# Mutating a minibinder against a TetR family regulator

The target was a TetR family transcriptional regulator from Sphingomonadaceae.

Target sequence: MLDLAAAMFAKDGYHGTSIRGLAERAGINAASLYHYFPSKQAALFEVCLAGAEQSAIRIERVMATHGAMPTRLSAILEGHVQDLEVYSDYRHVYFEQRSNLSPEQLALIDAVSRRVRSELVALFEQGAAAGELHPDLTPRQATLTFVATLRALTQFYVEGPPRDYASIADGLTRVMLRGLSSCIG

Starting binder sequence: GEEEEERERRDRELAKELEEIEREIDEMLERKDITPEEVKNIYRRILRILNSANSLDLVIRVIDAFLKLFEVIEKLPEDQREEVYEYMLDTNM

Co-folded model of the target and the binder:
């Protein structure tokens, strides 16, 4: 049900999607849809939250492994690209339809994003202590740059024609590692 | 096709906007009177281009501009640097 809602919001937008239309696509009546979503607005929130949580799960899994900072960054980028095949509709909906969420709902989703950024700051703090971070960058600067790269990859996948995204991600990974890592090491 | 041509046209427009931003950053690197609001304005414009870019070359240039902006931020007094970084670390536009 959630995947179908994400696909419809991604295709038709929030205002262009109706509960009746969603129920029709799911092959159930509107009253039965209430067991999944109490409203269209609630469905939008669940799609957006699920997208944010999936992103957090990927990064938290990588952070739970042992490894040097550059290896972890590569794993996060590679996993992000792999996840886009499944979760691109969820991410697209968040970026395009978030203005239709309440301030309270946005705050809950923002809390997930802040958790992810704290994990990345910690990663870059550990890298700096190990001499793995480029000496001209602080952990906060590295975090901001890396998040921008993940966002760009998402936009390429969602908005662009079919491409060799593995090649694009590999190219961005090499540029990021050169820019963020100590190149002496 | 027509969609590909539109994306290419949009990227050319974004590249021109990025060239202006790159010049503004270079000018800010030479000034001593930079304000946090000027830096935040540049940051928002960089993010907008990043979120719309359709080519790897453009994204790499955006990241380079981002790295240059950090040099500008580091010229600010400490309290203003913290203000700008806190703004940037918040999930925003």
């Amino acid at each position: 049900m959630l995947d179908l809602a994400a696909a419809m919001f991604a295709k038709d937008g929030y205002h262009g999607t109706s509960i009746r239309g969603l129920a029709e696509r799911a092959g159930i009546n509107a009253a039965s849809l209430y067991h999944y979503f109490p409203s269209k607005q609630a469905a939008l929130f669940e799609v957006c939250l699920a997208g944010a949580e999936q992103s957090a799960i990927r990064i938290e899994r990588v952070m739970a492994t042992h490894g040097a900072m550059p290896t972890r960054l590569s794993a996060i980028l590679e996993g992000h690209v792999q996840d886009l095949e499944v979760y691109s509709d969820y991410r697209h909906v968040y970026f395009e339809q978030r203005s239709n969420l309440s301030p309270e709902q946005l705050a809950l989703i923002d809390a997930v994003s802040r958790r992810v950024r704290s994990e990345l700051v910690a990663l870059f703090e550990q890298g700096a202590a190990a001499g793995e971070l480029h000496p001209d960058l602080t952990p906060r600067q590295a975090t901001l740059t890396f998040v921008a790269t993940l966002r760009a990859l998402t936009q390429f996948y969602v908005e662009g024609p079919p491409r060799d995204y593995a090649s694009i991600a590999d190219g961005l990974t090499r540029v990021m590692l050169r820019g963020l890592s100590s190149c002496i090491g | 096709g027509e969609e590909e041509e539109e994306r290419e046209r949009r990227d050319r427009e974004l590249a021109k906007e990025l060239e202006e931003i790159e010049r503004e950053i270079d000018e800010m690197l030479e000034r001593k009177d930079i304000t946090p609001e000027e830096v935040k304005n540049i940051y928002r414009r960089i993010l907008r281009i990043l979120n719309s870019a359709n080519s790897l070359d453009l994204v790499i240039r955006v990241i380079d501009a981002f790295l240059k902006l950090f040099e500008v931020i580091e010229k600010l007094p400490e309290d203003q640097r913290e203000e700008v970084y806190e703004y940037m670390l918040d999930t925003n536009m």

All structures and binding outcomes here were predicted by computer, and none was measured experimentally.

## Round 1: p.Leu50Asn/p.Leu56Glu/p.Phe70Gln

Three hydrophobic binder residues became polar. Leu50 had rested on the target's Ala148 and Ala152, Leu56 on its Leu172, and Phe70 on its Gln141 and Leu144. The variant was expected to bind far more weakly than the starting design, which was kept. It could not be placed reliably on the target, probably because polar groups are costly to bury against a largely nonpolar surface.

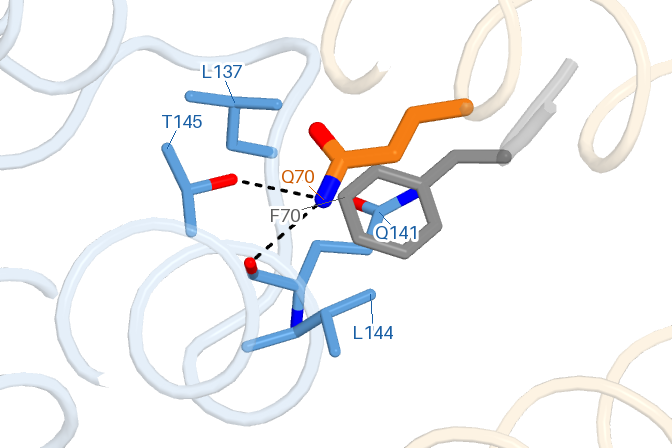
The p.Phe70Gln site, with the old side chain gray, the new one orange, and target Leu137, Gln141, Leu144 and Thr145 blue. Dashes in these pictures mark polar contacts in a single prediction; some don't hold up in repeat predictions, and the text doesn't count them.

## Round 2: p.Glu74Tyr

Glu74, in binder helix 3, had only grazed target Gln141. Modelling tyrosine there suggested much poorer binding, and the mutation was dropped. No dependable complex emerged, and the faint original contact did not explain so large a loss.

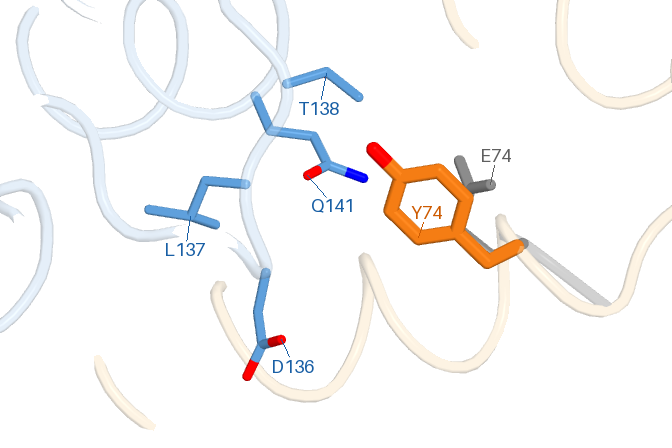
The p.Glu74Tyr variant overlaid on the earlier pose, near target Asp136, Leu137, Thr138 and Gln141.

## Round 3: p.Leu56Phe

Leu56, in binder helix 3, had leaned on target Leu172. In the predictions, phenylalanine appeared to boost binding greatly, making this the best design so far.

The ring covered target Gly171 as well as Leu172. Glycine has no side chain, so it plausibly left room for a larger nonpolar group. Elsewhere, binder Arg10 gained a salt bridge to target Glu159 and binder Leu89 reached target Thr143, while binder Leu50 and Ile60 lost contact with target Ala152 and Val175, respectively.

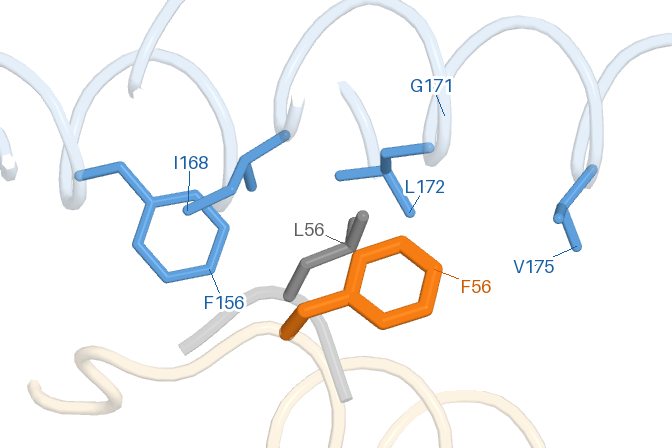
The p.Leu56Phe site beside target Phe156, Ile168, Gly171, Leu172 and Val175.

## Round 4: p.Arg7Leu/p.Ile63Lys/p.Leu89Lys

Binder Arg7 had brushed the target's Glu159 and Gly160, and Ile63 had touched its Met176. Binder Leu89 had lain against target Arg140, Thr143 and Leu144, with a backbone hydrogen bond to Arg117. Far weaker binding was expected than for the best design so far. No convincing pose remained, perhaps because the lysines brought charge onto nonpolar patches, one flanked by arginines.

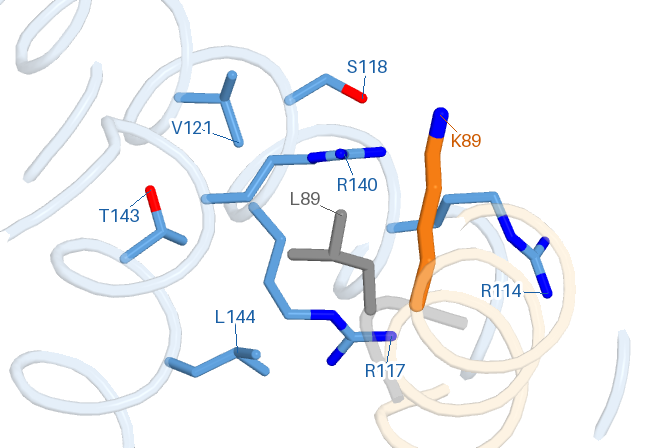
The p.Leu89Lys site overlaid on the earlier pose, near target Arg117, Arg140, Thr143 and Leu144.

## Round 5: p.Arg7Ser/p.Ala53Thr/p.Glu74Asp

These binder residues had made only glancing contacts: Arg7 with target Glu159 and Gly160, Ala53 with target Gln155 and Phe156, and Glu74 with target Gln141. The calculation suggested much poorer binding. Ser7 had no stable partner, the other two positions kept their light contacts, and binder Leu89 left target Thr143. These small shifts did not readily explain the drop.

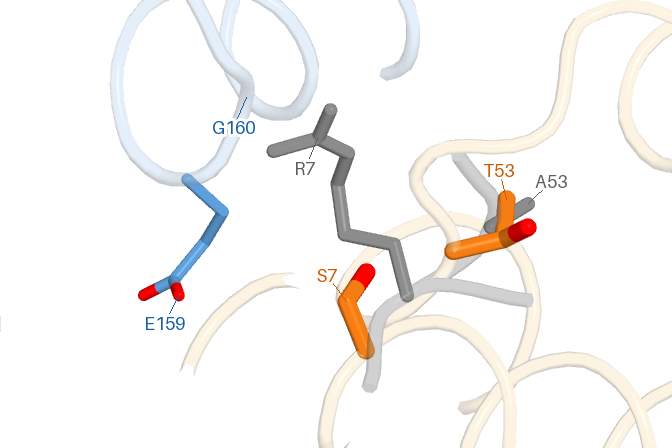
The p.Arg7Ser/p.Ala53Thr mutations, with target Glu159 and Gly160.

## Round 6: p.Ala53Ile/p.Phe66His/p.Met88Tyr/p.Leu89Tyr

Binder Ala53 had skimmed the target's Gln155 and Phe156, Phe66 had covered its Ala148, Met88 its Leu144, and Leu89 its Arg140, Thr143 and Leu144. As modelled, the combination appeared to compromise binding severely.

Ile53 met target Phe156, His66 shifted to target Thr145, and both tyrosines touched target Leu144. Tyr89 also hydrogen-bonded to the target backbone at Ser113 and Arg117. Lost nonpolar packing at target Ala148 and Met176 may have outweighed these gains.

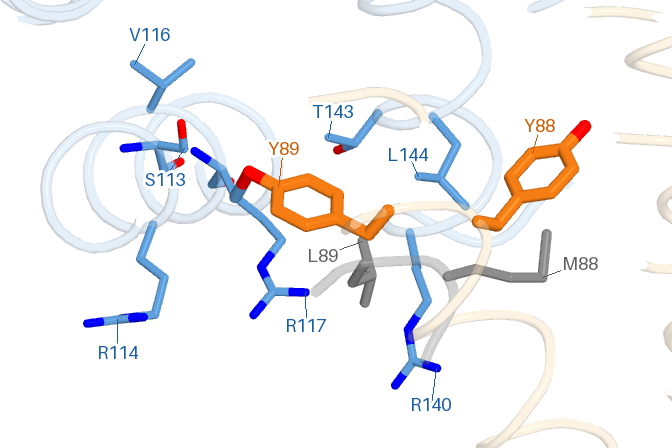
The p.Met88Tyr/p.Leu89Tyr sites near target Ser113, Arg117, Arg140 and Leu144.

## Round 7: p.Val59Ala

Val59, in binder helix 3, had nestled among target Ala152, Phe156 and Leu172. The alanine variant was expected to bind more weakly, so the round 3 design stayed. Of those partners, Ala59 kept only Phe156. The smaller side chain likely left a gap in this design, which a new backbone hydrogen bond from binder Asn92 to target Arg151 did not offset.

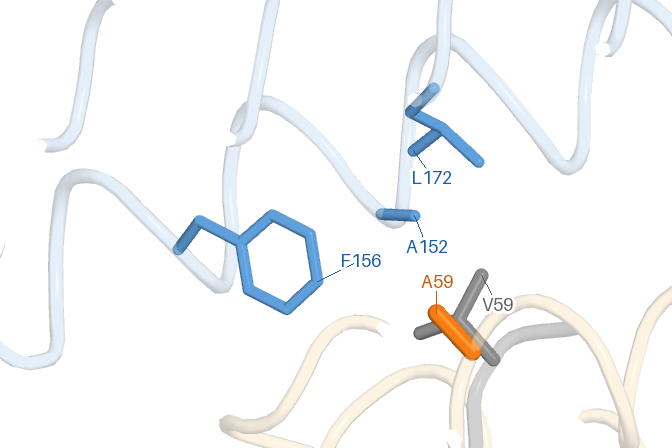
The p.Val59Ala site among target Ala152, Phe156 and Leu172.

## Round 8: p.Asn51Asp/p.Phe56Val/p.Leu67Gln/p.Leu89Tyr

Binder Asn51 had made a backbone hydrogen bond to target Gln155. Phe56 had covered the target's Gly171 and Leu172, Leu67 had grazed its Leu137 and Thr145, and Leu89 had rested on its Arg140, Thr143 and Leu144. Modelling suggested better binding, and all four mutations were carried forward.

Asp51 formed a salt bridge with target Arg151, Val56 touched target Ile168 and Leu172, Tyr89 added packing on target Arg117, and Gln67 made only faint contact. Charge pairing and broader packing plausibly helped, although binder Arg10 lost its salt bridge. No single mutation could be credited, and Tyr89 had also been in the losing round 6 combination.

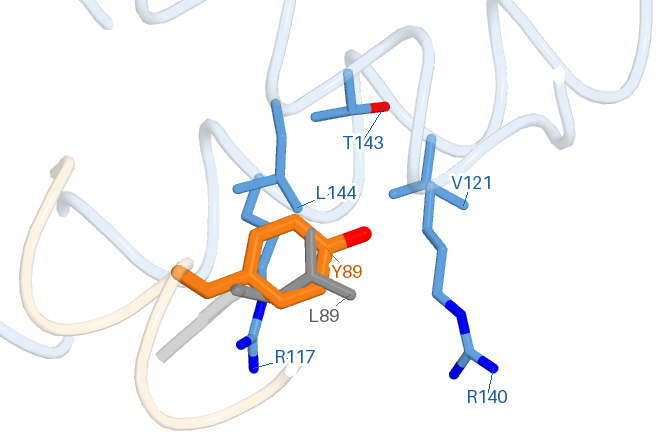
The p.Leu89Tyr site beside target Arg117, Val121, Arg140, Thr143 and Leu144.

## Round 9: p.Asp51Tyr/p.Ser55Ile/p.Phe70His/p.Asn92Phe

Binder Asp51 had paired with the target's Arg151, Ser55 had brushed its Phe156, and Phe70 had covered its Gln141 and Leu144. Binder Asn92 had touched target Val147 and hydrogen-bonded with Leu144 and Arg151. In the predictions, these mutations appeared to weaken binding sharply. The binder's placement became uncertain, possibly because a salt bridge was removed while a packing ring became more polar.

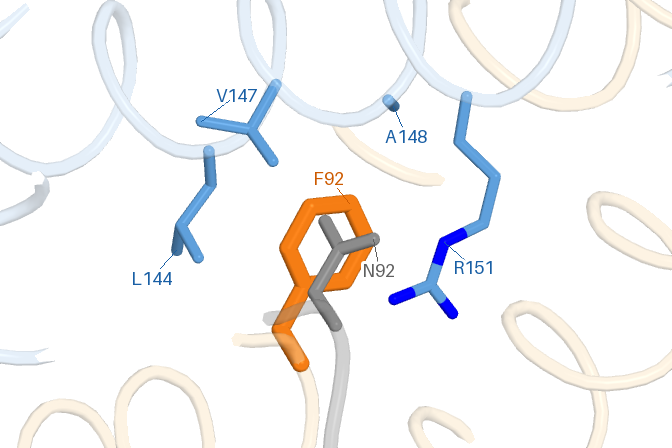
The p.Asn92Phe site near target Leu144, Val147, Ala148 and Arg151.

## Round 10: p.Val59Ala/p.Ile60Val/p.Asn92Leu

Binder Val59 had contacted the target's Ala152, Phe156 and Leu172, and Ile60 its Val175. Asn92, in binder helix 4, had touched target Val147 and hydrogen-bonded to the backbone of target Leu144. This variant was expected to bind more tightly and became the best design so far.

Leu92 packed against target Leu144, Val147 and Ala148, keeping a backbone hydrogen bond to Arg151. Val60 reached target Val175 and Met176, while Ala59 again held only target Phe156. Since p.Val59Ala alone had been unfavorable, the gain probably came from its companions, perhaps from leucine suiting a nonpolar patch, though the surrounding design had also changed.

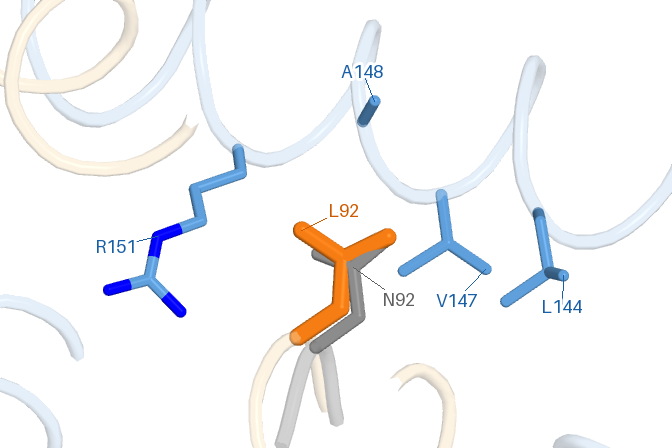
The p.Asn92Leu site near target Leu144, Val147, Ala148 and Arg151.

## Round 11: p.Asp51Glu/p.Phe66Ile/p.Asp90Thr

Binder Asp51 had engaged the target's Arg151 and Gln155, Phe66 had covered its Ala148, and Asp90 had grazed its Arg98. The calculation suggested essentially unchanged binding, and the mutations were not kept.

Glu51 preserved the salt bridge but approached the like-charged target Glu96. Ile66 scarcely reached target Ala148, whereas Thr90 gained a backbone hydrogen bond to target Arg98. Gains and losses may have cancelled.

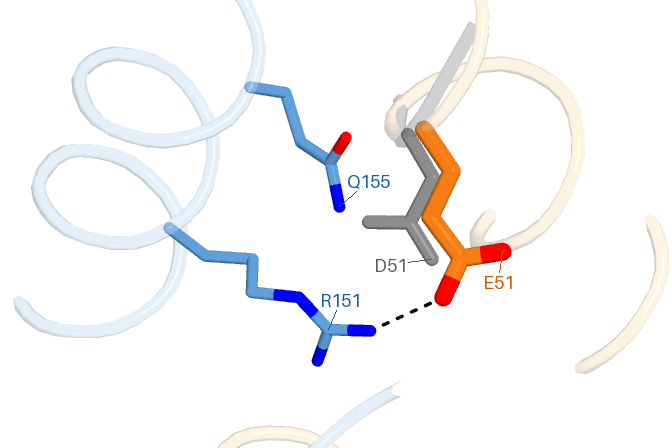
The p.Asp51Glu site beside target Arg151 and Gln155.

## Round 12: p.Ile63Glu/p.Tyr85Leu/p.Asp90Ala

Binder Ile63 had sat against target Thr149 and Met176. Tyr85 had spanned the target's Arg140, Gln141 and Leu144, hydrogen-bonding to Gln141, and Asp90 had skimmed its Arg98. As modelled, the mutations appeared to impair binding badly.

Glu63 hydrogen-bonded to target Thr149, and the Ala90 backbone to target Arg98, but Leu85 retained only target Arg140. The new bonds probably could not repay the cost of burying a charge and removing a broad ring.

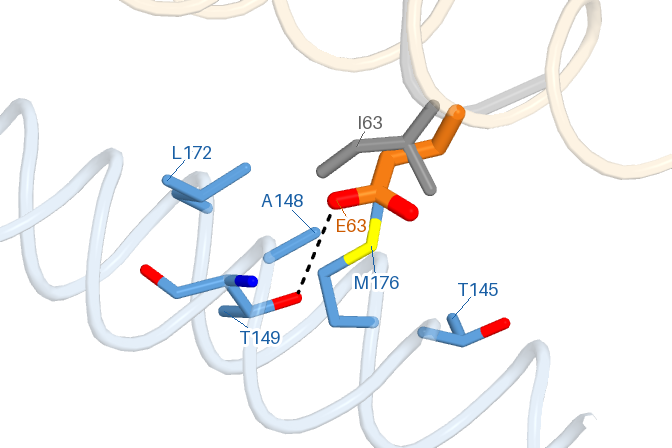
The p.Ile63Glu site among target Thr145, Ala148, Thr149, Leu172 and Met176.

## Round 13: p.Ile63Thr/p.Glu82Arg/p.Glu86Lys/p.Tyr89Leu

Binder Glu82 and Glu86 had formed salt bridges with target Arg140 and Arg117, respectively. Binder Tyr89 had lain against both arginines, and Ile63 against target Thr149 and Met176. The variant was expected to bind far more weakly. It had no reliable pose, plausibly because the two charge reversals turned attraction into repulsion.

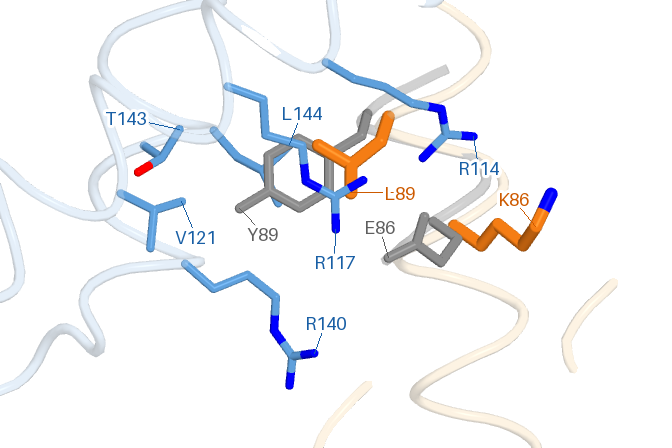
The p.Glu86Lys/p.Tyr89Leu sites overlaid on the earlier pose, near target Arg114, Arg117, Arg140 and Leu144.

## Round 14: p.Ala59Gly/p.Glu74Phe/p.Glu86Arg/p.Tyr89Phe

Binder Ala59 had touched the target's Phe156, Glu74 had brushed its Gln141, Glu86 had paired with its Arg117, and Tyr89 had covered its Arg117, Arg140, Thr143 and Leu144. Modelling suggested much poorer binding.

Phe74 settled on target Gln141, but Gly59 only grazed target Leu172, Arg86 made no salt bridge, and Phe89 lost target Arg140. The charge reversal and a helix-loosening glycine were both plausible causes.

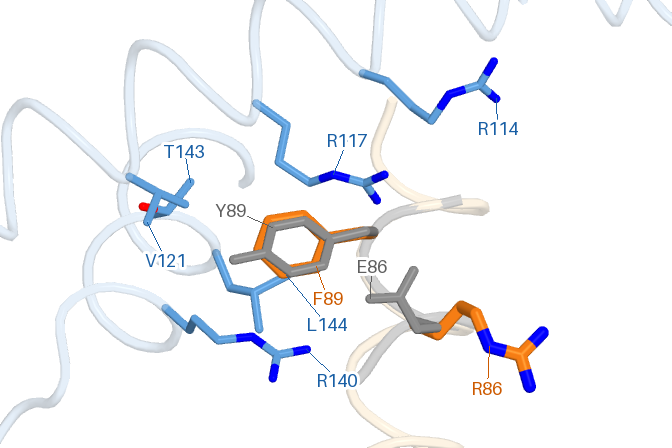
The p.Glu86Arg/p.Tyr89Phe sites near target Arg117, Arg140, Thr143 and Leu144.

## Round 15: p.Arg10Glu/p.Glu78Pro/p.Met88Ile/p.Tyr89Trp

Binder Arg10 and Glu78 had lacked stable target partners. Met88 had touched the target's Leu144, and Tyr89 its Arg117, Arg140, Thr143 and Leu144. In the predictions, the set appeared roughly neutral, and it was not adopted.

Glu10 and Pro78 made no lasting contacts, Ile88 held target Leu144, and Trp89 exchanged target Arg140 for Val147. This patch seemed to tolerate other bulky side chains.

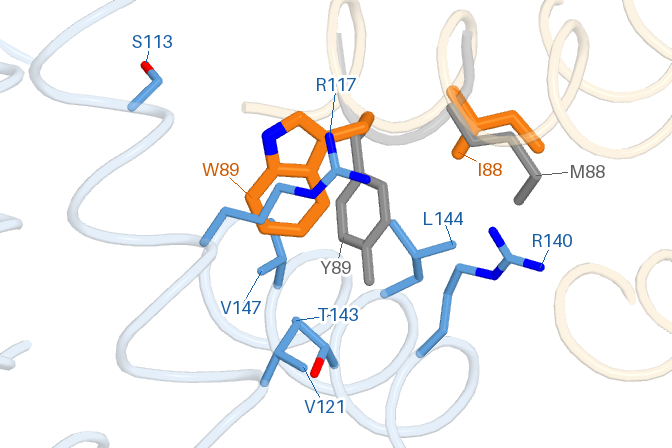
The p.Met88Ile/p.Tyr89Trp sites near target Arg117, Arg140, Leu144 and Val147.

## Round 16: p.Leu47Phe/p.Leu50Lys/p.Phe70His/p.Asp90Gly

Binder Leu47 had leaned on the target's Arg151, Leu50 on its Ala148 and Ala152, and Phe70 on its Gln141 and Leu144, while Asp90 had skimmed its Arg98. Far weaker binding was expected. No trustworthy complex emerged. As in round 1, polar groups at binder positions 50 and 70 probably mismatched the surface beneath them.

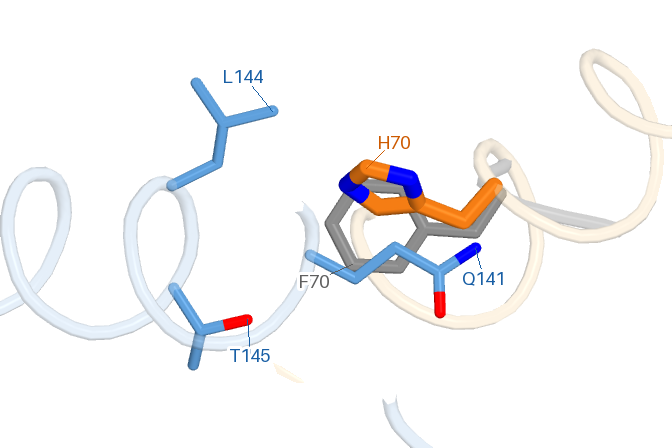
The p.Phe70His site overlaid on the earlier pose, near target Gln141, Leu144 and Thr145.

## Round 17: p.Leu47Ala/p.Ser55Gly/p.Glu74Ala/p.Glu82Arg

Binder Leu47 had rested on the target's Arg151, and Glu82 had paired with its Arg140. Ser55 and Glu74 had grazed its Phe156 and Gln141, respectively. The calculation suggested much poorer binding. The binder could not be positioned with confidence, perhaps reflecting lost packing and repulsion between binder Arg82 and target Arg140.

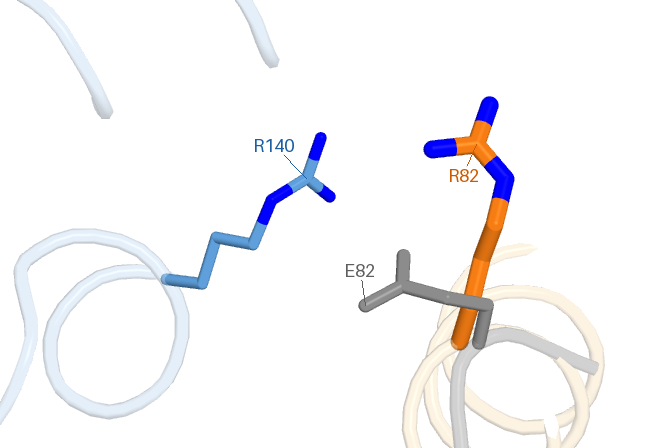
The p.Glu82Arg site with target Arg140.

## What the predictions favored

The overall best design came from round 10 and was predicted to bind far better than the start. It carried p.Asn51Asp/p.Leu56Val/p.Val59Ala/p.Ile60Val/p.Leu67Gln/p.Leu89Tyr/p.Asn92Leu.

Final binder sequence: GEEEEERERRDRELAKELEEIEREIDEMLERKDITPEEVKNIYRRILRILDSANSVDLAVRVIDAFQKLFEVIEKLPEDQREEVYEYMYDTLM

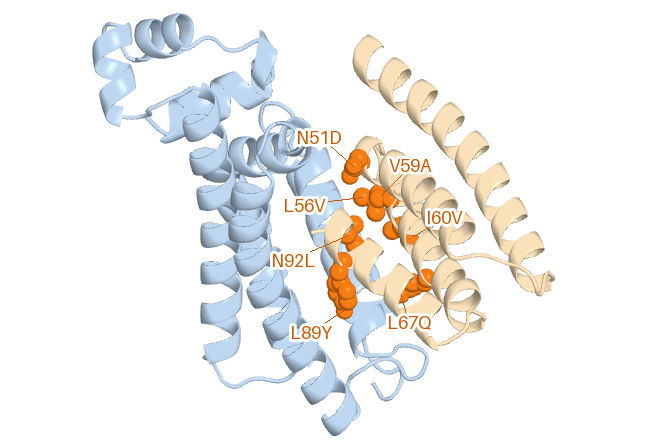
The whole final complex, with the target pale blue, the binder pale orange, and side chains that differ from the start as orange spheres.

The predictions favored a broad nonpolar core. Binder Leu50, Phe66, Phe70, Tyr85, Met88 and Leu92 covered the target helix bearing Leu144, Val147, Ala148 and Ala152. Binder positions 56, 59, 60 and 63 supplied hydrophobic side chains to target Phe156, Ile168, Leu172, Val175 and Met176. Phenylalanine at 56 was the only gain isolated by a single mutation, although valine served in the final combination. Binder position 89 suited a bulky uncharged residue such as tyrosine.

Around that core, the predictions favored acids facing arginines: binder Asp51, Glu82 and Glu86 paired with target Arg151, Arg140 and Arg117, respectively. Binder Gln67 and Tyr85 added hydrogen bonds to target Thr145 and Gln141.

The changes to avoid, inferred mostly from combined mutations, were polar or charged residues at binder positions 50, 63 and 70, and positive charges at 82, 86 and 89. Every variant that replaced binder Glu74 was also predicted to bind far worse, for reasons its contacts did not reveal.